The target is an HTH marR-type domain-containing protein from Secundilactobacillus: MTEINFTDSLYFASVRFTKILTKRCTQQFKRAALSPACAFILMSLNGDDTTTPTQLADILSVDQSTITRSLNQLEQRTLIKRENAGRHVVVSLTIDGRQLQPTLARLWTDLNRSYQTMFTVNDESQLCALLKSSLTRALKE

The starting design is an 84-residue minibinder: SSDEERKALKKLLKTVLKMLKKALKTDDKEEAKAALEAAQAVKQAYYQYIDDNPDFYDDDEEELVDLFAEVLDLAAALRKKENQ

In silico complex, binder last:
Amino acid sequence: MTEINFTDSLYFASVRFTKILTKRCTQQFKRAALSPACAFILMSLNGDDTTTPTQLADILSVDQSTITRSLNQLEQRTLIKRENAGRHVVVSLTIDGRQLQPTLARLWTDLNRSYQTMFTVNDESQLCALLKSSLTRALKE
Amino acid sequence: SSDEERKALKKLLKTVLKMLKKALKTDDKEEAKAALEAAQAVKQAYYQYIDDNPDFYDDDEEELVDLFAEVLDLAAALRKKENQ
């Protein structure tokens, strides 16, 4: 009887690796009392520019329901505002949201430094390059 | 030094939480204004603490983060109450 080796498979290796990355990301932005999705939304908004929820979902590669819940939480804390602009809802930063962006940028930088410490700089770069090229190949058609 | 900053910030957050909780239970507009101003001040101190401690990333921050999150939530609730 041949035992199945789950840990050497691409699928389970990826799941385990993603869980480690996600745990660190969640812990890091928890320092600002935000989920990763909320933090990424705030970081993706530029000053006076407006963005739609659909554009945010595309930028962040998350589903629409995650964006909606995150926007509700951010609006409740007065970090963003949503306004009607014709047929679309637009999202923009408040003053409080803009004031938080430098802290989020620091948290992001520190997170990436922690990954480099955990995996070494060379291994992180090679993994990222392989993931990018593999994703490009996988998304053809 | 970072331990002393964290201890002082926890104490300040607990004080602001008491102010917010009291203001939410009363209709005293001066208490609400004072609580919201204190919340804004402690929010800036908290962000400064994060900026001053860039490598601090462990479970020892959990109580501090929970206090901060509660301050944000209660301050938002108080602002909504005052706008009615």

The site on the target is mostly helical and mixes charged side chains with small nonpolar patches. From the binder's second helix, I50 rests against the target's R31 and T103, Y47 lies on L100, and K43 forms a salt bridge with D96. In the following loop, binder Y57 meets the target's Q27 and Q28. The binder's third helix pairs E61 and D73 with the target's R31 and R77, respectively, and sets F68 on A33, L72 on R77 and A76 on Q76. All structures and changes in binding described here come from computation, not experiment. Each mutant is built on the running best, initially the starting design, and compared with it.

The first mutant changes I to E at position 50, which is predicted to be strongly deleterious. Isoleucine packs against the target's R31 and T103, whereas with glutamate no reliable bound arrangement emerges. An acid might seem a good partner for arginine, but arginine also has a hydrocarbon stem, and this spot probably calls for nonpolar packing.

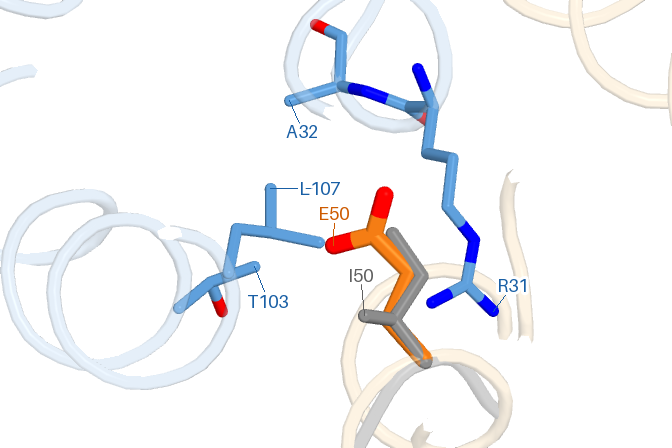
I to E at position 50, overlaid on the earlier pose, with the old side chain gray, the new one orange, and target R31, A32, T103 and L107 blue. Throughout, dashed lines are the polar contacts of just the one model drawn; the text goes by what most predictions agree on, which may be fewer bonds.

The next mutant combines Q to V at position 40, Y to F at position 57 and A to M at position 76, and is predicted to be highly deleterious. Beforehand, binder Q40 grazes the target's D96 and Q99, Y57 lies on Q27 and Q28, and A76 sits against Q76. The mutant cannot be placed on the target with confidence, and no single substitution can be blamed.

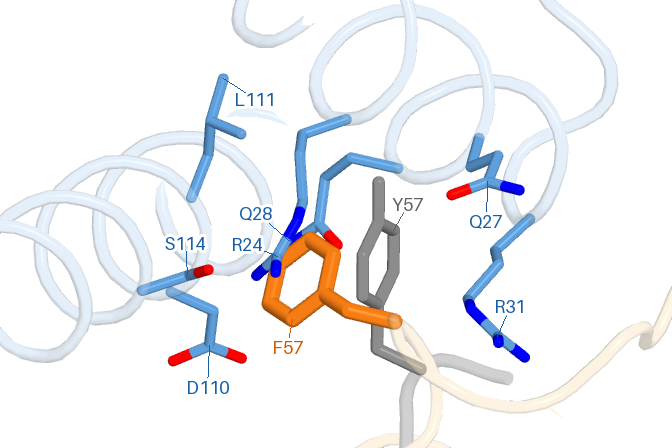
Y to F at position 57, with target residues including Q27, Q28 and R31.

Changing K to F at position 43 together with I to L at position 50 is predicted to be strongly beneficial. Position 43 gives up its salt bridge to target D96, and the phenylalanine finds no lasting partner, while L50 keeps the packing on target R31 and T103. Elsewhere, binder R79 takes over the pairing with D96, binder Q40 hydrogen-bonds to target Q99, and binder A76 settles against target R77. The gain may come from a better overall fit, though neither substitution is tested alone. Both enter the running best.

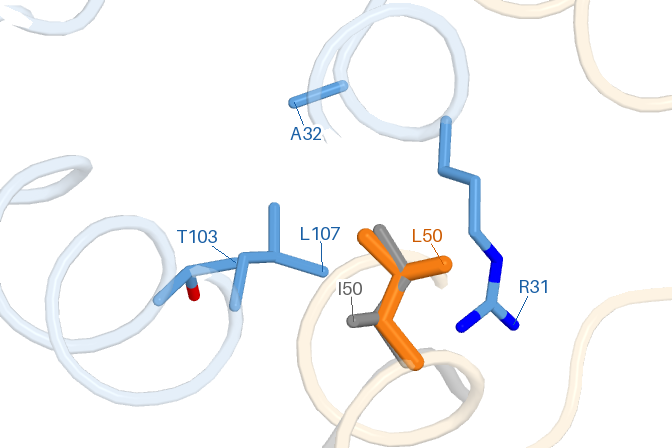
I to L at position 50, beside target R31, A32, T103 and L107.

A substitution of D to P at position 59 is predicted to be deleterious. Neither residue makes stable contact with the target, so local contacts do not explain the result. Proline may disturb the start of the third helix; at its far end, binder K80 loses a hydrogen bond to target Q76.

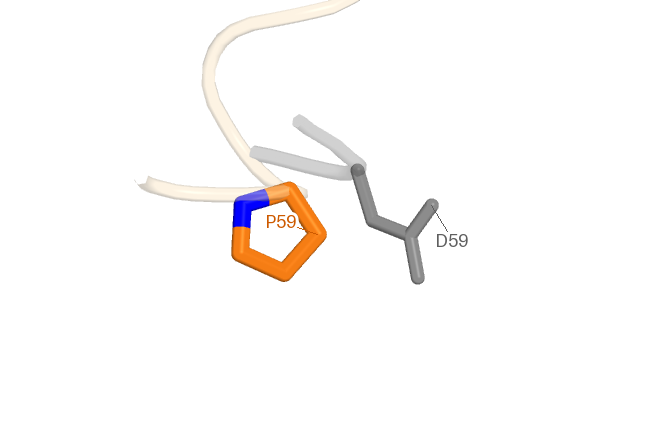
D to P at position 59, with no target residue near enough to be drawn.

For D to Q at position 51 with P to L at position 54, the predicted effect is strongly deleterious. Binder D51 forms a salt bridge with target R106, whereas Q51 hydrogen-bonds to the backbone of target Q99. L54 retains a backbone hydrogen bond to target R31 and adds packing on T103, R106 and L107. The binder shifts, gaining some contacts but losing those of its Q40, N53 and F68 with the target's Q99, R31 and A32. The new arrangement apparently does not repay what it displaces.

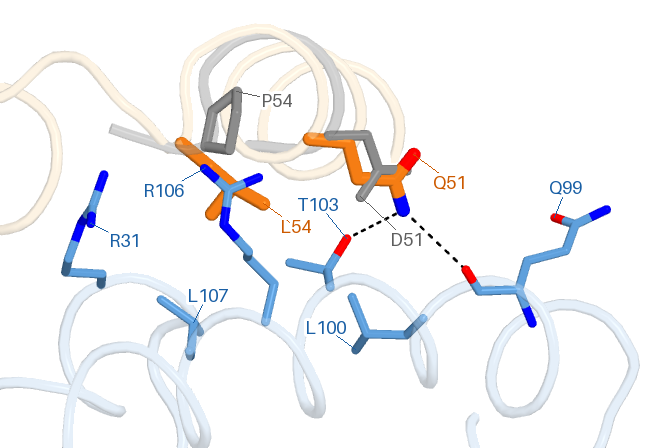
P to L at position 54 and D to Q at position 51, with the old binder overlaid on the new pose near target R31, Q99, T103, R106 and L107.

Another mutant carries D to Y at position 51, D to E at position 58 and A to L at position 69. It is predicted to be deleterious. Y51 trades the salt bridge for packing on target P102, T103 and R106 and a backbone hydrogen bond to R106. L69 rests on target A33, and position 58 stays out of contact. Binder D73 also loses its salt bridge to target R77, which suggests that added nonpolar surface is a poor exchange for these charge pairs.

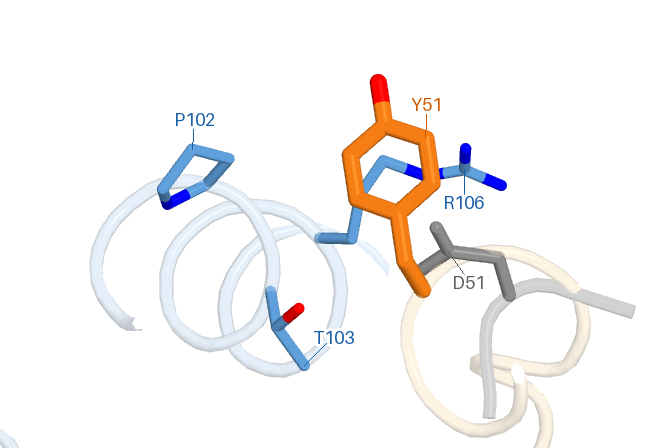
D to Y at position 51, beside target P102, T103 and R106.

On its own, A to F at position 76 is predicted to be highly deleterious. The ring touches target Q76 as well as R77, but binder K80 loses its packing and hydrogen bonds with Q76. A plausible reading is that the chains approach closely here and a bulky side chain props them apart.

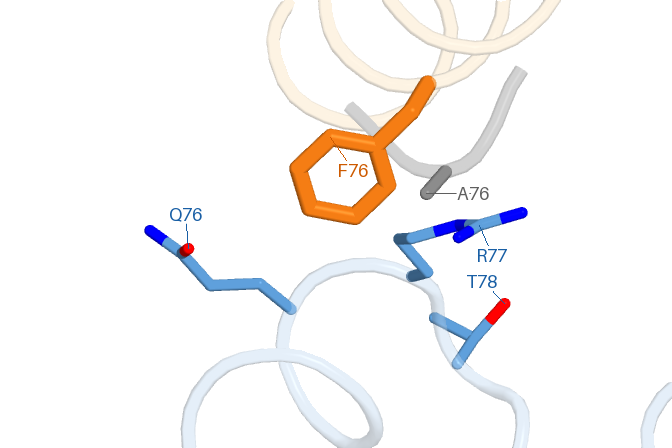
A to F at position 76, facing target Q76, R77 and T78.

Pairing L to S at position 50 with D to S at position 55 gives a strongly deleterious prediction. No trustworthy complex is obtained. Binder D55 only brushes target R31, while L50 packs against R31 and T103, so the small, polar serine at position 50 is the likelier cause, in keeping with the earlier glutamate.

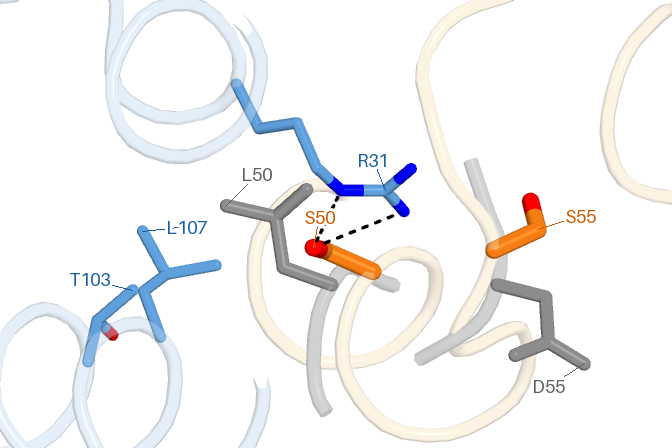
L to S at position 50 and D to S at position 55, near target R31, T103 and L107.

The mutant with F to E at position 56 and E to R at position 61 is predicted to be severely deleterious. Position 56 makes only glancing contact either way. At position 61, a salt bridge to target R31 gives way to a positive charge close to that same arginine, and the repulsion probably accounts for much of the loss.

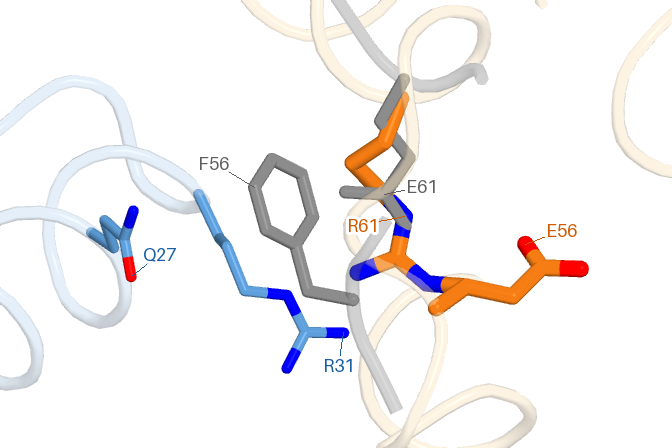
F to E at position 56 and E to R at position 61, with target Q27 and R31.

Changing A to G at position 76 is predicted to be beneficial. Alanine packs on target R77, whereas glycine only skims Q76, R77 and T78, and binder R79 gains packing on target T78. Binder K80 loses hydrogen bonds to target Q76 here too, so their loss alone is unlikely to explain the phenylalanine result. Size fits better: removing the side chain may let the helix nestle against the target. G76 joins the running best.

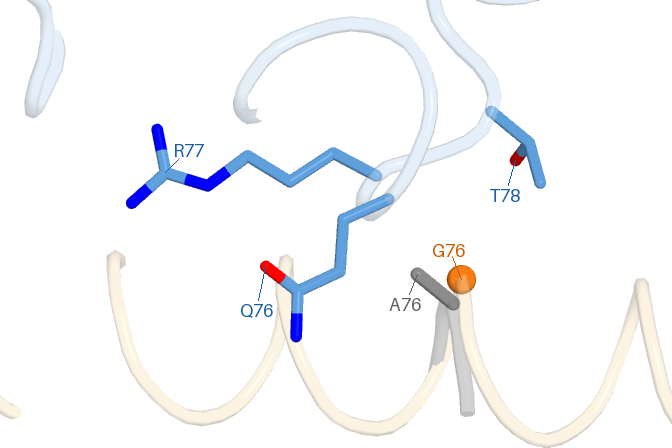
A to G at position 76, facing target Q76, R77 and T78.

Together, A to S at position 69 and L to F at position 72 are predicted to be strongly deleterious. S69 gains a hydrogen bond to target R77, and F72 keeps leucine's contact with R77 while reaching target L79. These added contacts do not explain the decline, although the rigid ring may fit less comfortably than leucine.

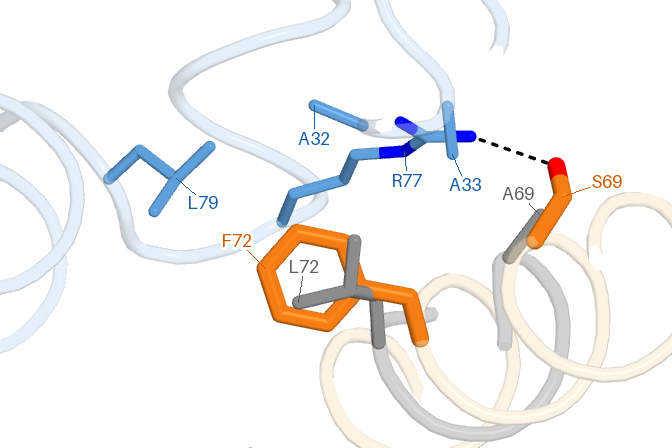
L to F at position 72 and A to S at position 69, near target A32, A33, R77 and L79.

With F to Y at position 56, A to G at position 69 and L to H at position 72, the prediction is again strongly deleterious. Positions 56 and 69 remain at the fringe of contact, and H72 lies on target R77 and L79. Both mutants with a ring at position 72 fare badly, hinting at a preference for leucine, but both also alter A69.

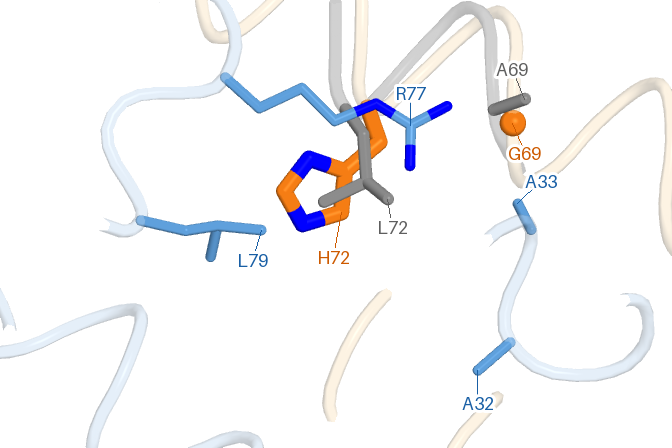
L to H at position 72 and A to G at position 69, near target A32, A33, R77 and L79.

A mutant combining Y to L at position 47, A to R at position 75 and R to K at position 79 is predicted to be beneficial. L47 keeps tyrosine's contact with target L100 and extends to T103. Where alanine had no steady partner, R75 reaches target D96 and forms a salt bridge. K79 gives up arginine's hydrogen bonds but still lies on target T78 and pairs with D96. Binder F43 now packs against target Q99 and L100, and binder L50 against target A32. Closer packing and extra positive charge around D96 may both help, and all three substitutions are carried forward.

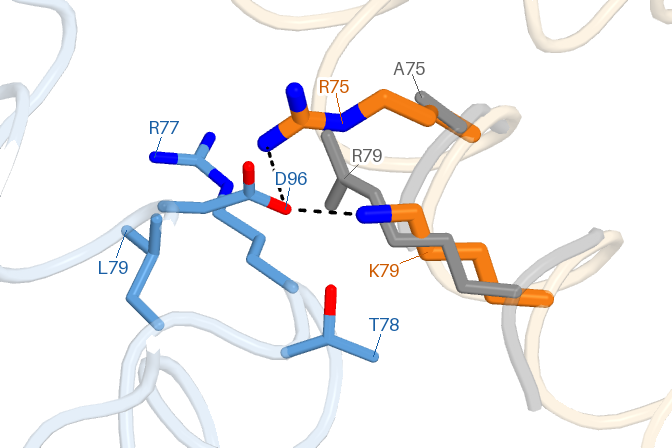
R to K at position 79 and A to R at position 75, with target R77, T78, L79 and D96.

Substituting E to M at position 61 and K to S at position 79 is predicted to be deleterious. Methionine lies against target R31 but cannot pair with its charge, and serine hardly reaches target T78 and no longer engages D96. Each substitution removes a salt bridge, so either could be responsible.

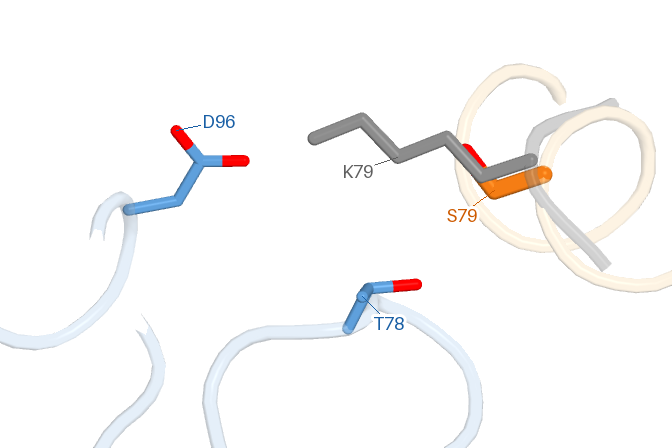
K to S at position 79, beside target T78 and D96.

The combination of L to M at position 50, D to N at position 51 and F to V at position 68 is predicted to be highly deleterious. M50 holds on to target R31 and T103 but loses A32. Neutral N51 cannot keep the salt bridge to target R106, and V68 only grazes target A33, where phenylalanine covered both A32 and A33. The interface thins in several places, and the costs may add up.

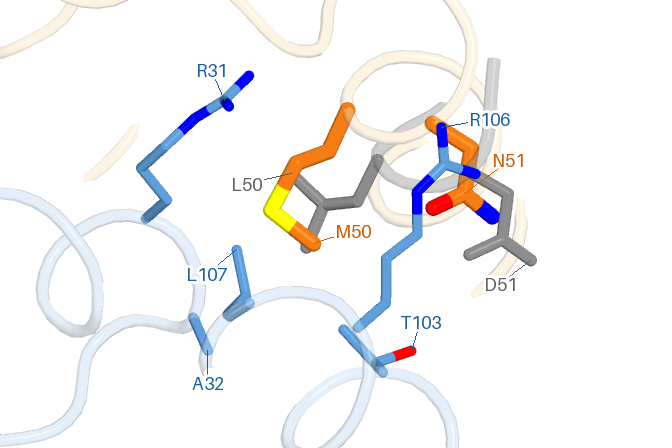
L to M at position 50 and D to N at position 51, near target R31, A32, T103, R106 and L107.

The single substitution L to P at position 50 is predicted to be strongly deleterious. Proline keeps none of leucine's packing on target R31, A32 and T103. Binder D51 switches from target R106 to R31, and binder F43 comes away from target Q99 and L100. Because proline lacks the backbone NH that a helix uses for hydrogen bonding, it probably distorts the second helix as well.

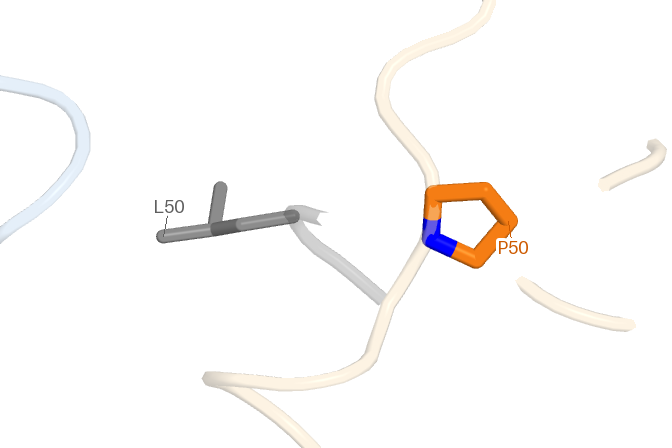
L to P at position 50, with the old binder overlaid on the new pose and no target residue near enough to be drawn.

Changing D to G at position 55 along with K to N at position 80 is predicted to be beneficial. D55 has no lasting contact, whereas the backbone of G55 hydrogen-bonds to target Q28, R31 and D110. Binder F56 gains packing on target R24, and binder Y57 engages target Q27 and Q28. N80 touches target Q76 more lightly than lysine did, and binder F43, L50 and R75 each shed some packing. Glycine's flexibility may let the loop lie closer to the target, though its effect is not separated from that of N80. Both substitutions are kept.

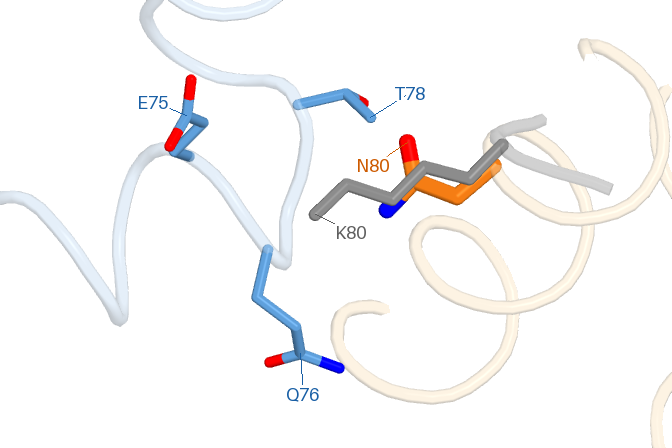
K to N at position 80, beside target E75, Q76 and T78.

This mutant is the best design overall, with a confidently modelled interface and far better predicted binding than the start. It carries F43, L47, L50, G55, R75, G76, K79 and N80: SSDEERKALKKLLKTVLKMLKKALKTDDKEEAKAALEAAQAVFQAYLQYLDDNPGFYDDDEEELVDLFAEVLDLRGALKNKENQ

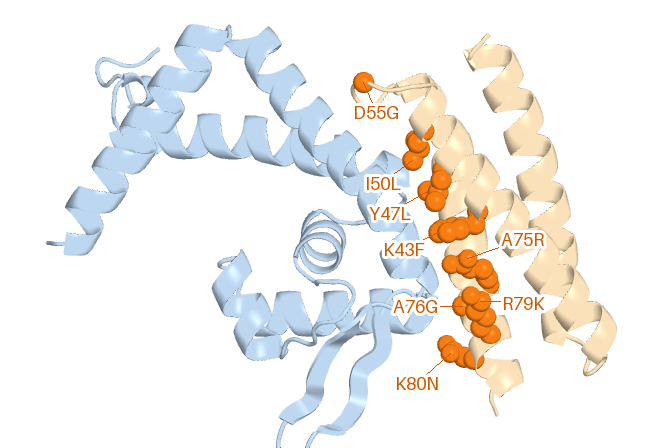
The whole final complex, with the target pale blue, the binder pale orange, and side chains that differ from the start as orange spheres.

The predictions favor a binder with an aliphatic side chain at position 50, leucine in the best design, resting on the target's R31 and T103. Nonpolar residues extend that contact: binder F43 and L47 near target L100 and T103, a large ring at position 68 over target A32 and A33, and leucine at position 72 against target R77. Around them, the favored charges complement the target's, with acids at binder positions 51, 61 and 73 facing R106, R31 and R77, and bases at 75 and 79 facing D96. Glycine is preferred at position 76, and appears to suit position 55, where the loop offers backbone hydrogen bonds and lays F56 and Y57 on the target.

The predictions argue most directly against glutamate or proline at binder position 50, proline at 59 and bulk at 76. Mutants with several substitutions also caution against rings at 72, a smaller residue at 68, a positive charge at 61, and trading salt bridges for extra packing.